# Substitutions in a nanobody designed against a rhodanese domain-containing protein

## Sequences and site

Target, a rhodanese domain-containing protein from Pseudomonadota: MELSFEERVAEAKAQVSAVSPHEASQTRQSNPEVLFIDPRDAESIEKTTGIIPGALNVALSTLSSEEDNALPNELADRTRSIIAACQGGPMGALAAYALKKRGYENVRFMDGGTQAWLEAGFETVR

Starting binder, a 114-residue nanobody (VHH): QVQLQESGGGLVQAGGSLRLSCAASGSSVSGYAMGWYRQAPGKQREFVAISYGGGAVYAGSVKGRFTISRDNAKNTVYLQMNSLEPEDTAVYYCNVEYGDRQYWGQGTQVTVSA

Predicted complex (target, then binder):
């Protein structure tokens, strides 16, 4: 089955929960084990928002791979709380859903992405 | 591969309005996050607005004055700019997060005279 990008994002959003930037910040304050991930390439991060401090930059293609040993060690624990953030949300939703399909049970995406994080007054790094 | 082309810039007096367009070609951008950045002479490129399907984010300096919208049938995103101020003078760039990459237009000049 071939879904359009818009259809894939809608499917992902039906399966994974969104968090606001404020909710994500509060989650990290109360649970330092939460892992932020960013599925963008390095150039996109540099030229737009930067990356949320401490976030793991891992390509969507890696997250979607059927090979378990393709994932970084930071993702070895499938019970870990994970929040995916791209520039504006759609890629984050796809990343979270890719992980959910691999058996991760506590994955969410940031509504409005890293750009919304910045406009809420939180920091990024480059 | 996606190409973006901005249009609709020009000279306008303070208090005026302009609507910028960004037409995408090469692939459908429906469902992708698309946005506007601007760069004034001697300054770094700054965020203006992004549309991400179900919502939009605006820079604080443009909230209430600018509105981003899309027409997926035309593969186009718009920026309606009202109550323009001289400080809005810049080259306005459209971008899209397509796949894991960012694509940028070549820019359209907006000049707001006092």
């Amino acid at each position: 089955m071939e879904l359009s990008f818009e259809e894939r994002v809608a499917e992902a959003k039906a399966q994974v929960s969104a968090v606001s930037p404020h909710e994500a910040s509060q989650t990290r304050q109360s649970n330092p084990e939460v892992l932020f991930i960013d599925p963008r390439d390095a150039e996109s991060i540099e030229k737009t928002t930067g990356i949320i401090p401490g976030a793991l930059n891992v390509a969507l293609s890696t997250l979607s791979s059927e090979e378990d040993n393709a994932l970084p060690n930071e993702l070895a624990d499938r019970t870990r709380s994970i929040i995916a953030a791209c520039q504006g949300g759609p890629m984050g939703a796809l990343a979270a859903y890719a992980l959910k399909k691999r058996g991760y049970e506590n994955v969410r995406f940031m509504d409005g992405g890293t750009q919304a994080w910045l406009e809420a007054g939180f920091e990024t790094v480059r | 591969q996606v190409q973006l082309q901005e249009s609709g810039g020009g000279l306008v007096q303070a208090g005026g309005s302009l609507r910028l367009s960004c037409a995408a070609s090469g692939s459908s951008v429906s469902g992708y996050a698309m946005g506007w950045y601007r760069q004034a002479p001697g300054k770094q490129r700054e965020f203006v607005a992004i549309s991400y399907g179900g919502g939009a984010v605006y820079a604080g300096s443009v909230k209430g004055r600018f509105t981003i919208s899309r027409d997926n049938a035309k593969n186009t995103v718009y920026l309606q700019m009202n109550s323009l101020e001289p400080e809005d003078t810049a080259v306005y760039y459209c971008n899209v997060e397509y796949g894991d990459r960012q694509y940028w237009g070549q820019g359209t000049q907006v000049t707001v005279s006092a």

The site includes a helix near the target's N-terminus (F5, E6), a central stretch from C86 to M91, a patch running from R40 to T48, and a loop and helix from D111 to E119. The binder's CDR1 faces the first helix and target P90, while CDR2 lies along target Q87, G88 and the D111–E119 segment. CDR3 reaches target R40, S44, Q87 and M91, and framework residues Y37 and F47 extend the interface.

All structures and binding outcomes here are computed predictions, with no affinity measurements behind them. Numbering is sequential along each chain and follows no antibody scheme. Each design is made from, and compared with, the template: the best binder up to that point, initially the starting sequence.

## Design 1: G99→M

With G99→M in CDR3, the binder is predicted to perform like the template. The glycine only grazes target M91, and the methionine finds no stable partner. The extra hydrophobic bulk appears to be tolerated without adding to the interface, and the template is unchanged.

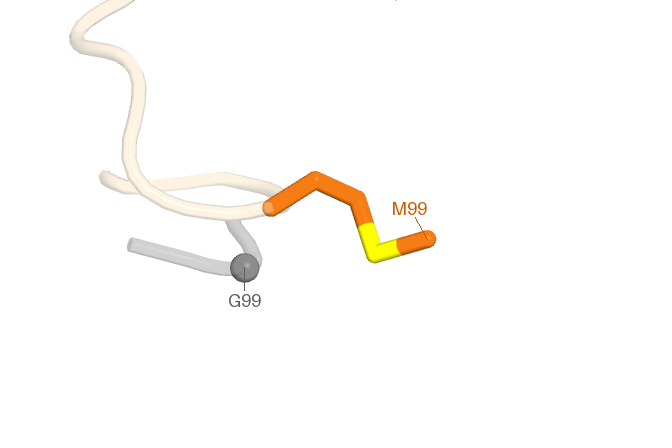
Close-up of G99→M, with the old residue in gray and the new one in orange; target residues, blue in these views, are too distant to be drawn here. Each close-up shows one of several predicted models, with close polar atoms joined by dashes; some don't hold up in repeat predictions, and the text doesn't count them.

## Design 2: G31→V

If G31→V is applied in CDR1, predicted binding goes down. The glycine sits at the margin of target F5, E6 and P90, and with valine the complex cannot be modelled reliably. A β-branched side chain may crowd this spot or restrict a backbone conformation that glycine allows. G31 stays.

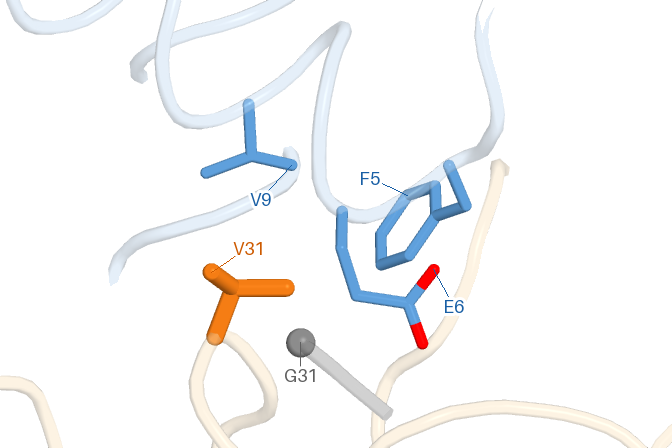
Close-up of G31→V with target F5, E6 and V9.

## Design 3: A33→I + Y58→R

Once A33→I + Y58→R is introduced, the modelled interaction is severely undermined. In the template, A33 of CDR1 rests against target P90, and Y58 of CDR2 just brushes target E119. The variant has no dependable binding geometry. Isoleucine may be too large for the space beside the proline, but neither substitution is tested alone, so the loss cannot be assigned. Both are dropped.

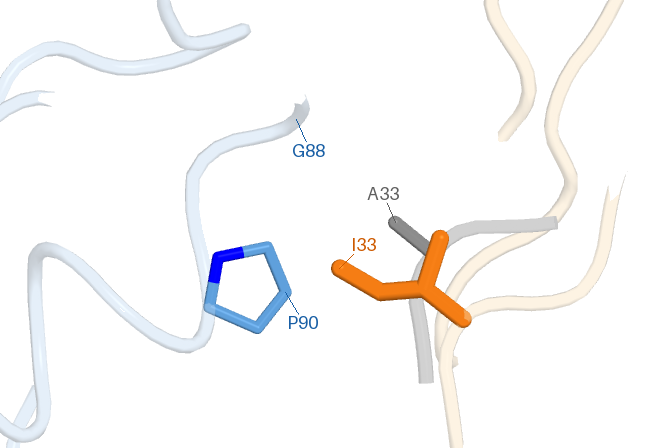
Close-up of A33→I with target G88 and P90.

## Design 4: S30→N

The predicted effect of S30→N in CDR1 is improved engagement of the target. Serine donates a hydrogen bond to target E6, whereas asparagine lies against the same glutamate without that bond. The longer polar side chain may fit the helix surface better, although the contacts alone do not explain the gain. This design becomes the template.

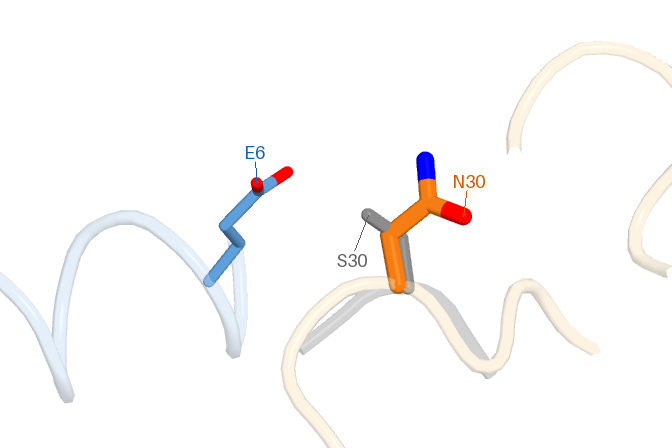
Close-up of S30→N with target E6.

## Design 5: G31→N

G31→N is flagged for a large predicted loss of affinity. The glycine's light contact with target F5, E6 and P90 gives way to an uncertain placement of the binder. Since polar asparagine and nonpolar valine are both unfavorable, the likely constraint is space or backbone shape. The template keeps G31.

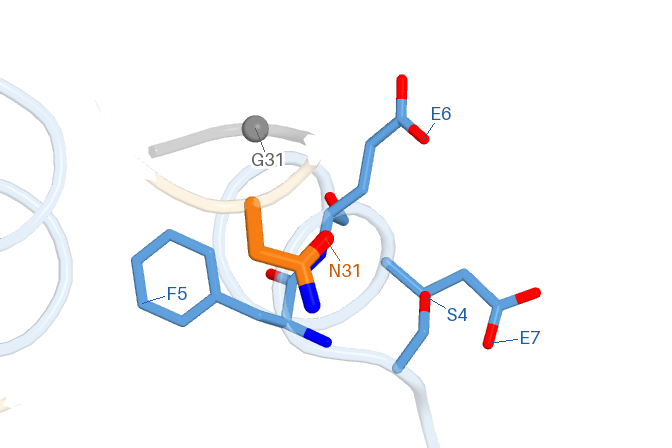
Close-up of G31→N, laid onto the template's pose, with target S4, F5, E6 and E7.

## Design 6: I50→V

With I50→V present in CDR2, the binder's hold is expected to loosen sharply. Isoleucine lies against target Q87 and Q115, and the valine variant yields no trustworthy model of the complex. Valine is shorter by only one carbon, which suggests that close filling of the space beside these glutamines matters. I50 is retained.

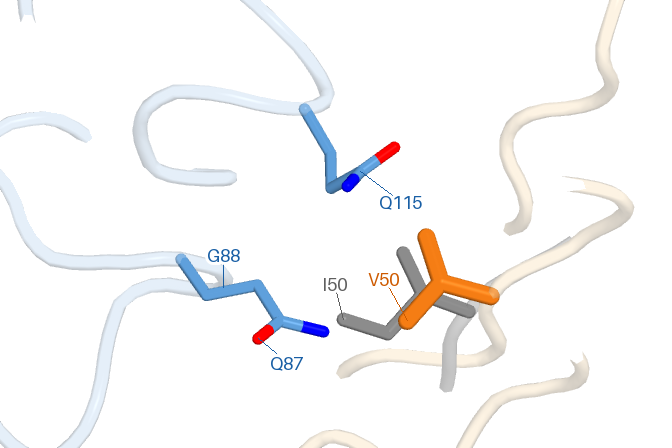
Close-up of I50→V with target Q87, G88 and Q115.

## Design 7: G31→N + E97→D

The binder carrying G31→N + E97→D is predicted to underperform the template by a wide margin. E97 in CDR3 normally contacts target R40, C86, Q87 and M91 and hydrogen-bonds to the Q87 backbone; the variant cannot be placed with confidence. Aspartate keeps the charge but has less reach. However, G31→N causes a large loss by itself, so the cost of the shorter acid is unknown. Neither is kept.

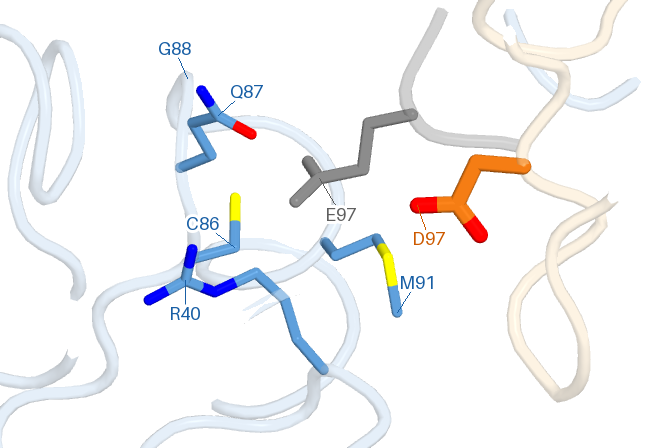
Close-up of E97→D with target R40, C86, Q87, G88 and M91.

## Design 8: Y52→L

If Y52→L is made in CDR2, predicted binding falls steeply. The tyrosine covers target G88, P90, D111 and G112 and forms a hydrogen bond with D111. With leucine, no reliable complex emerges. Glycines leave the target backbone exposed, and a flat ring plausibly suits that surface better than a branched chain, though this substitution also removes the hydroxyl. Y52 stays.

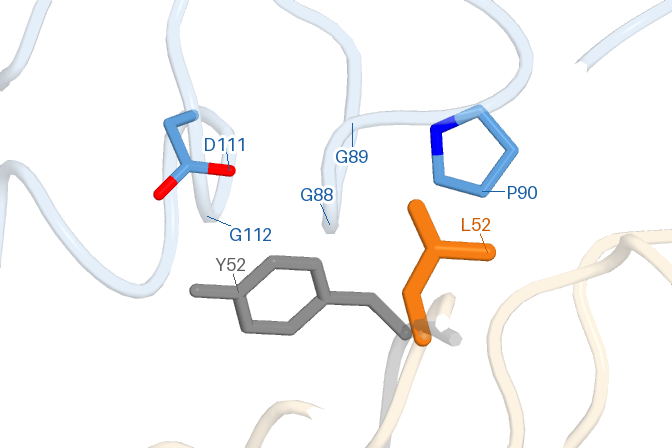
Close-up of Y52→L, laid onto the template's pose, with target G88, G89, P90, D111 and G112.

## Design 9: Y32→S

Once Y32→S is made in CDR1, the modelled interaction is strengthened. Serine keeps the contact with target F5, and binder Y98 now meets F5 as well. Removing the bulky ring may let CDR3 settle against the phenylalanine.

The gain comes despite several changes that look unfavorable. Binder Y52 loses its hydrogen bond to target D111, binder E97 and Q102 lose contact with target R40 and T48, respectively, and binder R45 approaches the like-charged target K47. This design becomes the template.

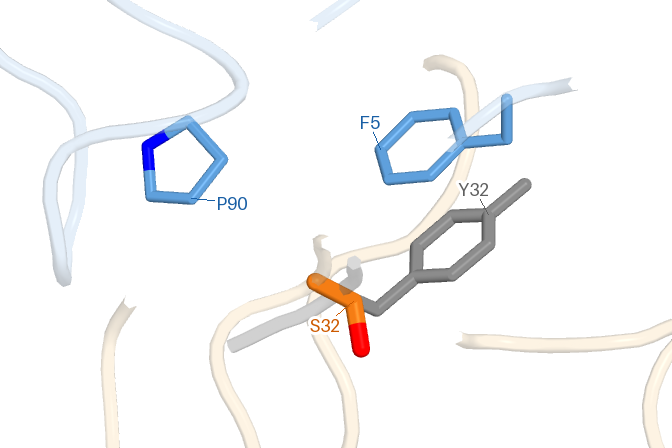
Close-up of Y32→S with target F5 and P90.

## Design 10: Y52→H + G99→M

The predicted effect of Y52→H + G99→M is reduced engagement. Histidine stays against target G88 and G112 but gives up D111, while methionine turns a glancing contact with target F5 into a firmer one. Elsewhere, binder A33 gains target G88, binder V57 leaves target Q115, and binder R45 no longer lies near target K47. These mixed changes do not show which substitution is responsible, and both are dropped.

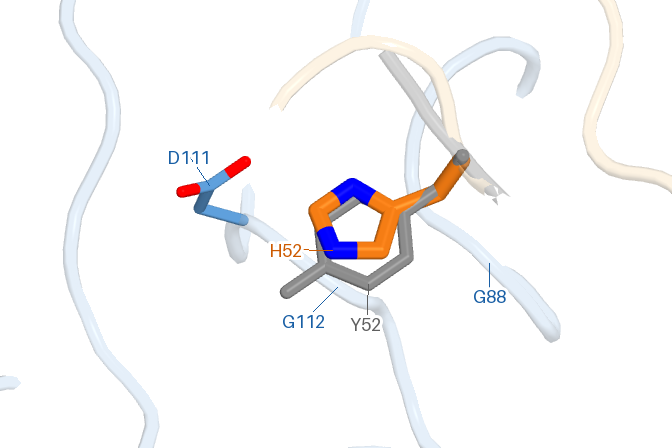
Close-up of Y52→H with target G88, D111 and G112.

## Design 11: Y98→M + R101→G

Y98→M + R101→G, both in CDR3, is flagged for a predicted affinity gain. Methionine takes over the contact with target F5. The arginine only skims target D41 and M91, and its replacement makes no lasting contact. Binder A33 gains target G88 and binder E97 regains target R40, while binder V57 loses target Q115. A more adaptable loop may seat better, but this comparison cannot divide the credit. Both substitutions enter the template.

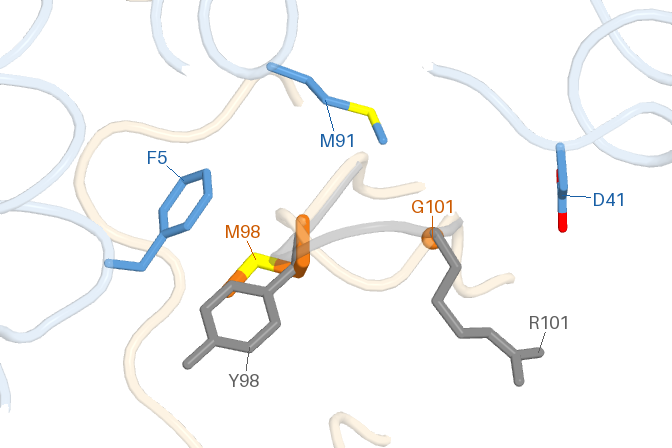
Close-up of Y98→M + R101→G with target F5, D41 and M91.

## Design 12: M98→Y

With M98→Y restoring the original residue, the binder's hold is expected to loosen. Both side chains touch target F5, so the contacts do not distinguish them. Flexible methionine may mould to the phenyl ring better than a rigid tyrosine does. Because G101 is still present, this reversal shows that M98 contributes to the prediction, while leaving the role of G101 open. M98 is retained.

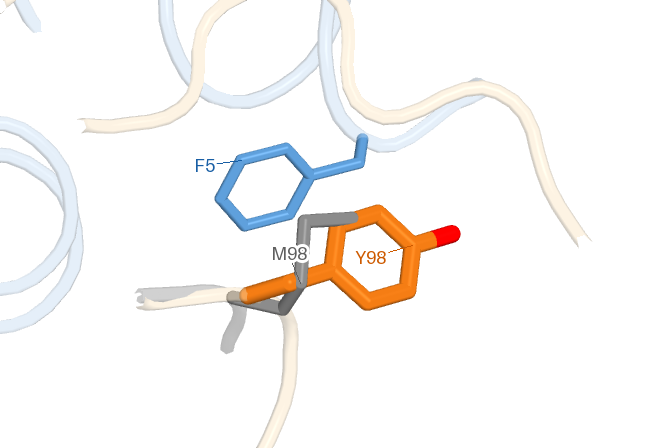
Close-up of M98→Y with target F5.

## Design 13: Q102→L

With Q102→L in CDR3, the binder is predicted to perform about as well as the template. Leucine preserves the contact with target S44 but cannot hydrogen-bond to target Q87, and binder N95 also loses its bond to Q87. These polar links seem dispensable here, or else nonpolar contact offsets their loss. The template keeps Q102.

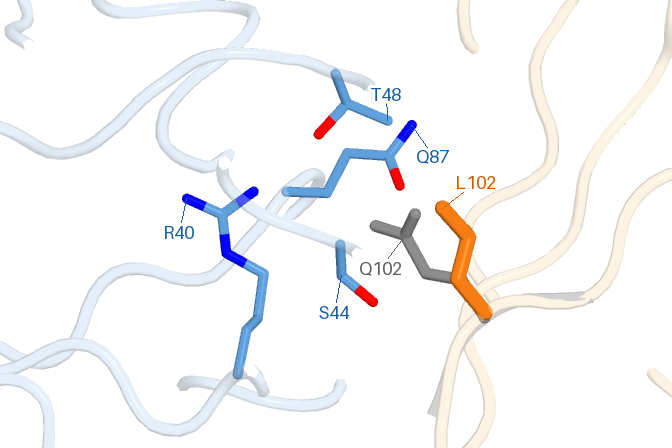
Close-up of Q102→L with target R40, S44, T48 and Q87.

## Design 14: S32→N + Y52→W

If S32→N + Y52→W is applied, predicted binding drops substantially. Tryptophan keeps the contacts with target D111 and G112, adds G88 and P90, and hydrogen-bonds to D111. Asparagine still touches target F5, but binder M98 no longer does. Disturbed packing around F5 may outweigh the broader CDR2 contact, or the indole may itself shift the binder unfavorably. The two effects cannot be separated, and neither substitution is kept.

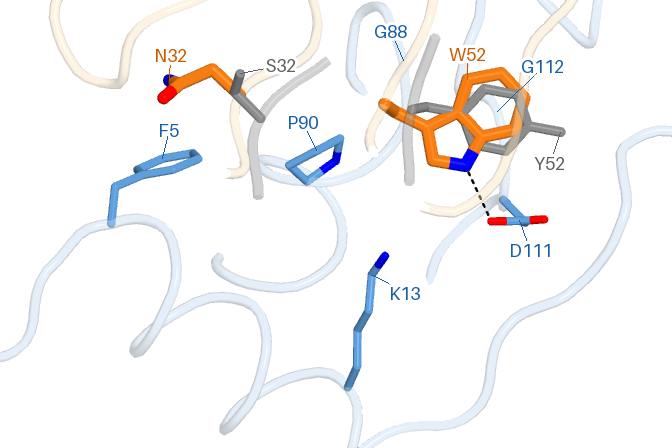
Close-up of S32→N + Y52→W with target F5, K13, G88, P90, D111 and G112.

## Design 15: Y52→H

Once Y52→H is made on its own, the modelled interaction is essentially preserved. Histidine lies against target D111 and G112, as tyrosine does, so a smaller flat ring appears sufficient. The template differs from that of design 10, so this result does not prove that G99→M causes the loss there. Y52 stays.

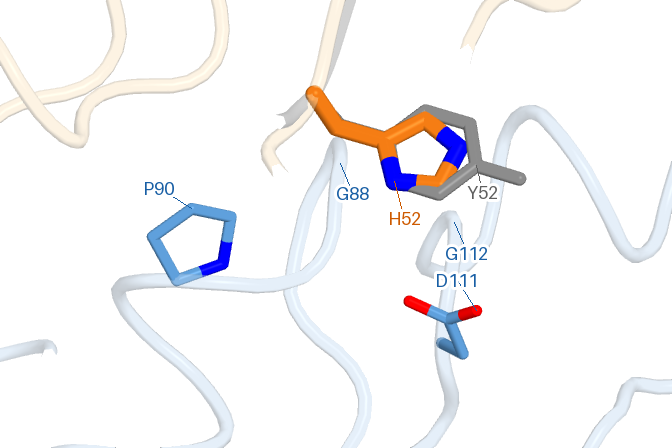
Close-up of Y52→H with target G88, P90, D111 and G112.

## Design 16: E97→R

The predicted effect of E97→R is greatly reduced engagement. Glutamate nestles among target R40, C86, Q87 and M91 and accepts a hydrogen bond from the Q87 backbone. With arginine, the binder's position becomes uncertain. The larger, positive side chain cannot serve as that acceptor and probably repels target R40. E97 is retained.

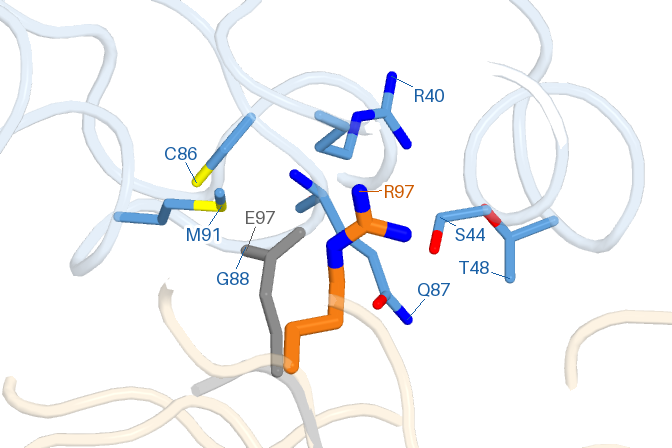
Close-up of E97→R, laid onto the template's pose, with target R40, S44, T48, C86, Q87, G88 and M91.

## Design 17: Y52→F

Y52→F is flagged as probably neutral for predicted affinity. Phenylalanine reproduces the contacts with target D111 and G112. The tyrosine makes no hydrogen bond to D111 in this template, which is consistent with its hydroxyl being expendable. The template is unchanged.

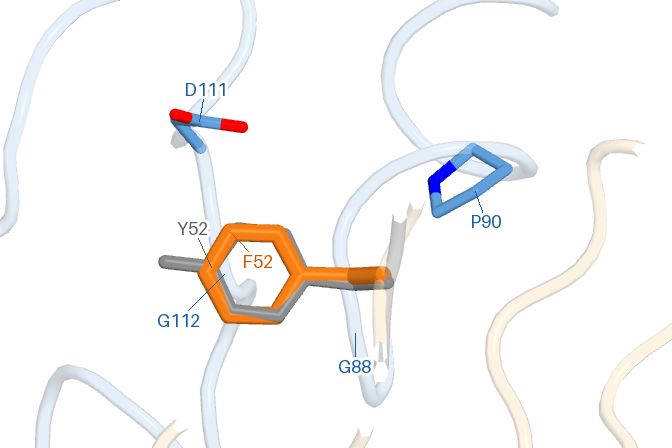
Close-up of Y52→F with target G88, P90, D111 and G112.

## Design 18: Y52→L

With Y52→L present in the current template, the binder's hold is expected to loosen. Leucine keeps the contact with target G112 but trades D111 for G88. The loss is milder than in design 8 and points the same way. Given that histidine and phenylalanine are tolerated, ring shape seems more important here than hydrophobicity. Y52 stays.

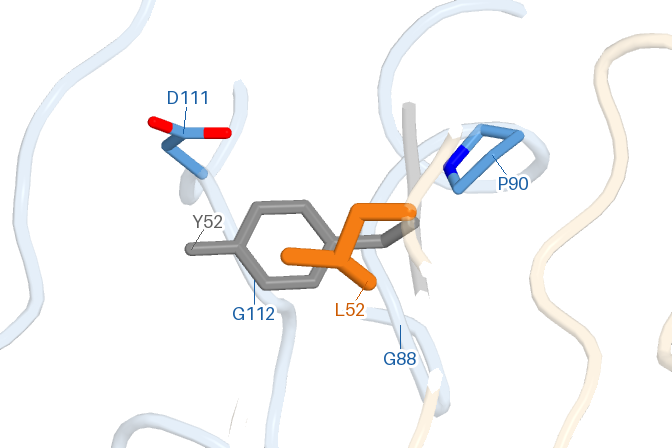
Close-up of Y52→L with target G88, P90, D111 and G112.

## Design 19: S32→D

With S32→D, the binder is predicted to fall far short of the template. Aspartate still touches target F5, but binder E97 loses its contact with target R40. A carboxylate may be costly to shield from water beside a phenyl ring, particularly on a helix that also carries target E6. S32 is retained.

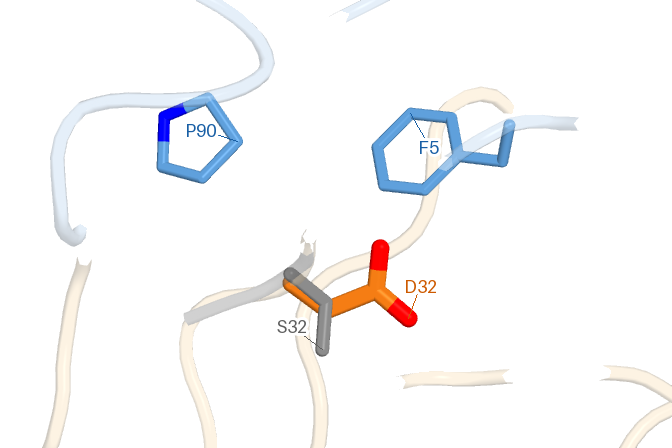
Close-up of S32→D with target F5 and P90.

## Final design

The best binder overall is design 11, which carries S30→N + Y32→S + Y98→M + R101→G. It is predicted to bind far better than the starting nanobody, and its interface is modelled with confidence.

Final sequence: QVQLQESGGGLVQAGGSLRLSCAASGSSVNGSAMGWYRQAPGKQREFVAISYGGGAVYAGSVKGRFTISRDNAKNTVYLQMNSLEPEDTAVYYCNVEMGDGQYWGQGTQVTVSA

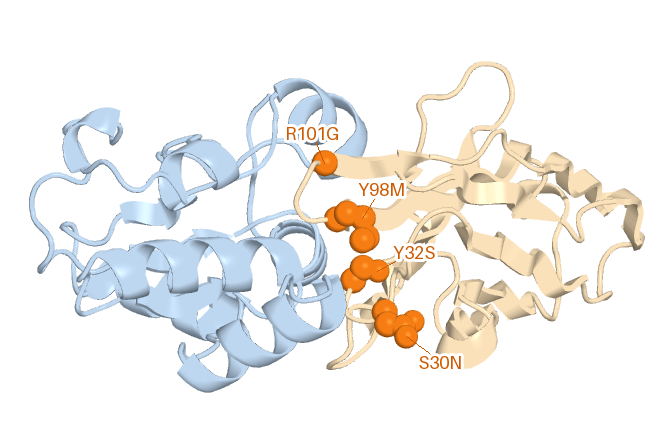
The whole final complex, with the target in pale blue, the binder in pale orange and the side chains that differ from the start as orange spheres.

## What the predictions favor against this target

At the target's N-terminal helix, the predictions favor a small, neutral serine at binder position 32 and a flexible methionine at 98, both against target F5. Asparagine is preferred to serine at 30, beside target E6. Position 31 is best left as glycine despite its slight contact, and aspartate should be avoided at 32.

At the center, they favor glutamate at binder position 97, which reaches the target's Q87 backbone and sits beside its R40; reversing this charge is strongly disfavored. Binder position 50 needs the full length of isoleucine against target Q87 and Q115. Against target D111 and G112, position 52 suits a single aromatic ring: tyrosine, phenylalanine and histidine are comparable, whereas leucine is poorer.

Binder position 102 accepts glutamine or leucine, and 99 tolerates methionine in the starting design without benefit. A33, against target G88 and P90, is changed only as part of a pair, so keeping it small is a tentative preference. Binder Y37, F47, V57, N95 and W104 complete the interface but are never varied. Across the series, fit and charge appear to guide predicted binding better than added hydrogen bonds or bulk.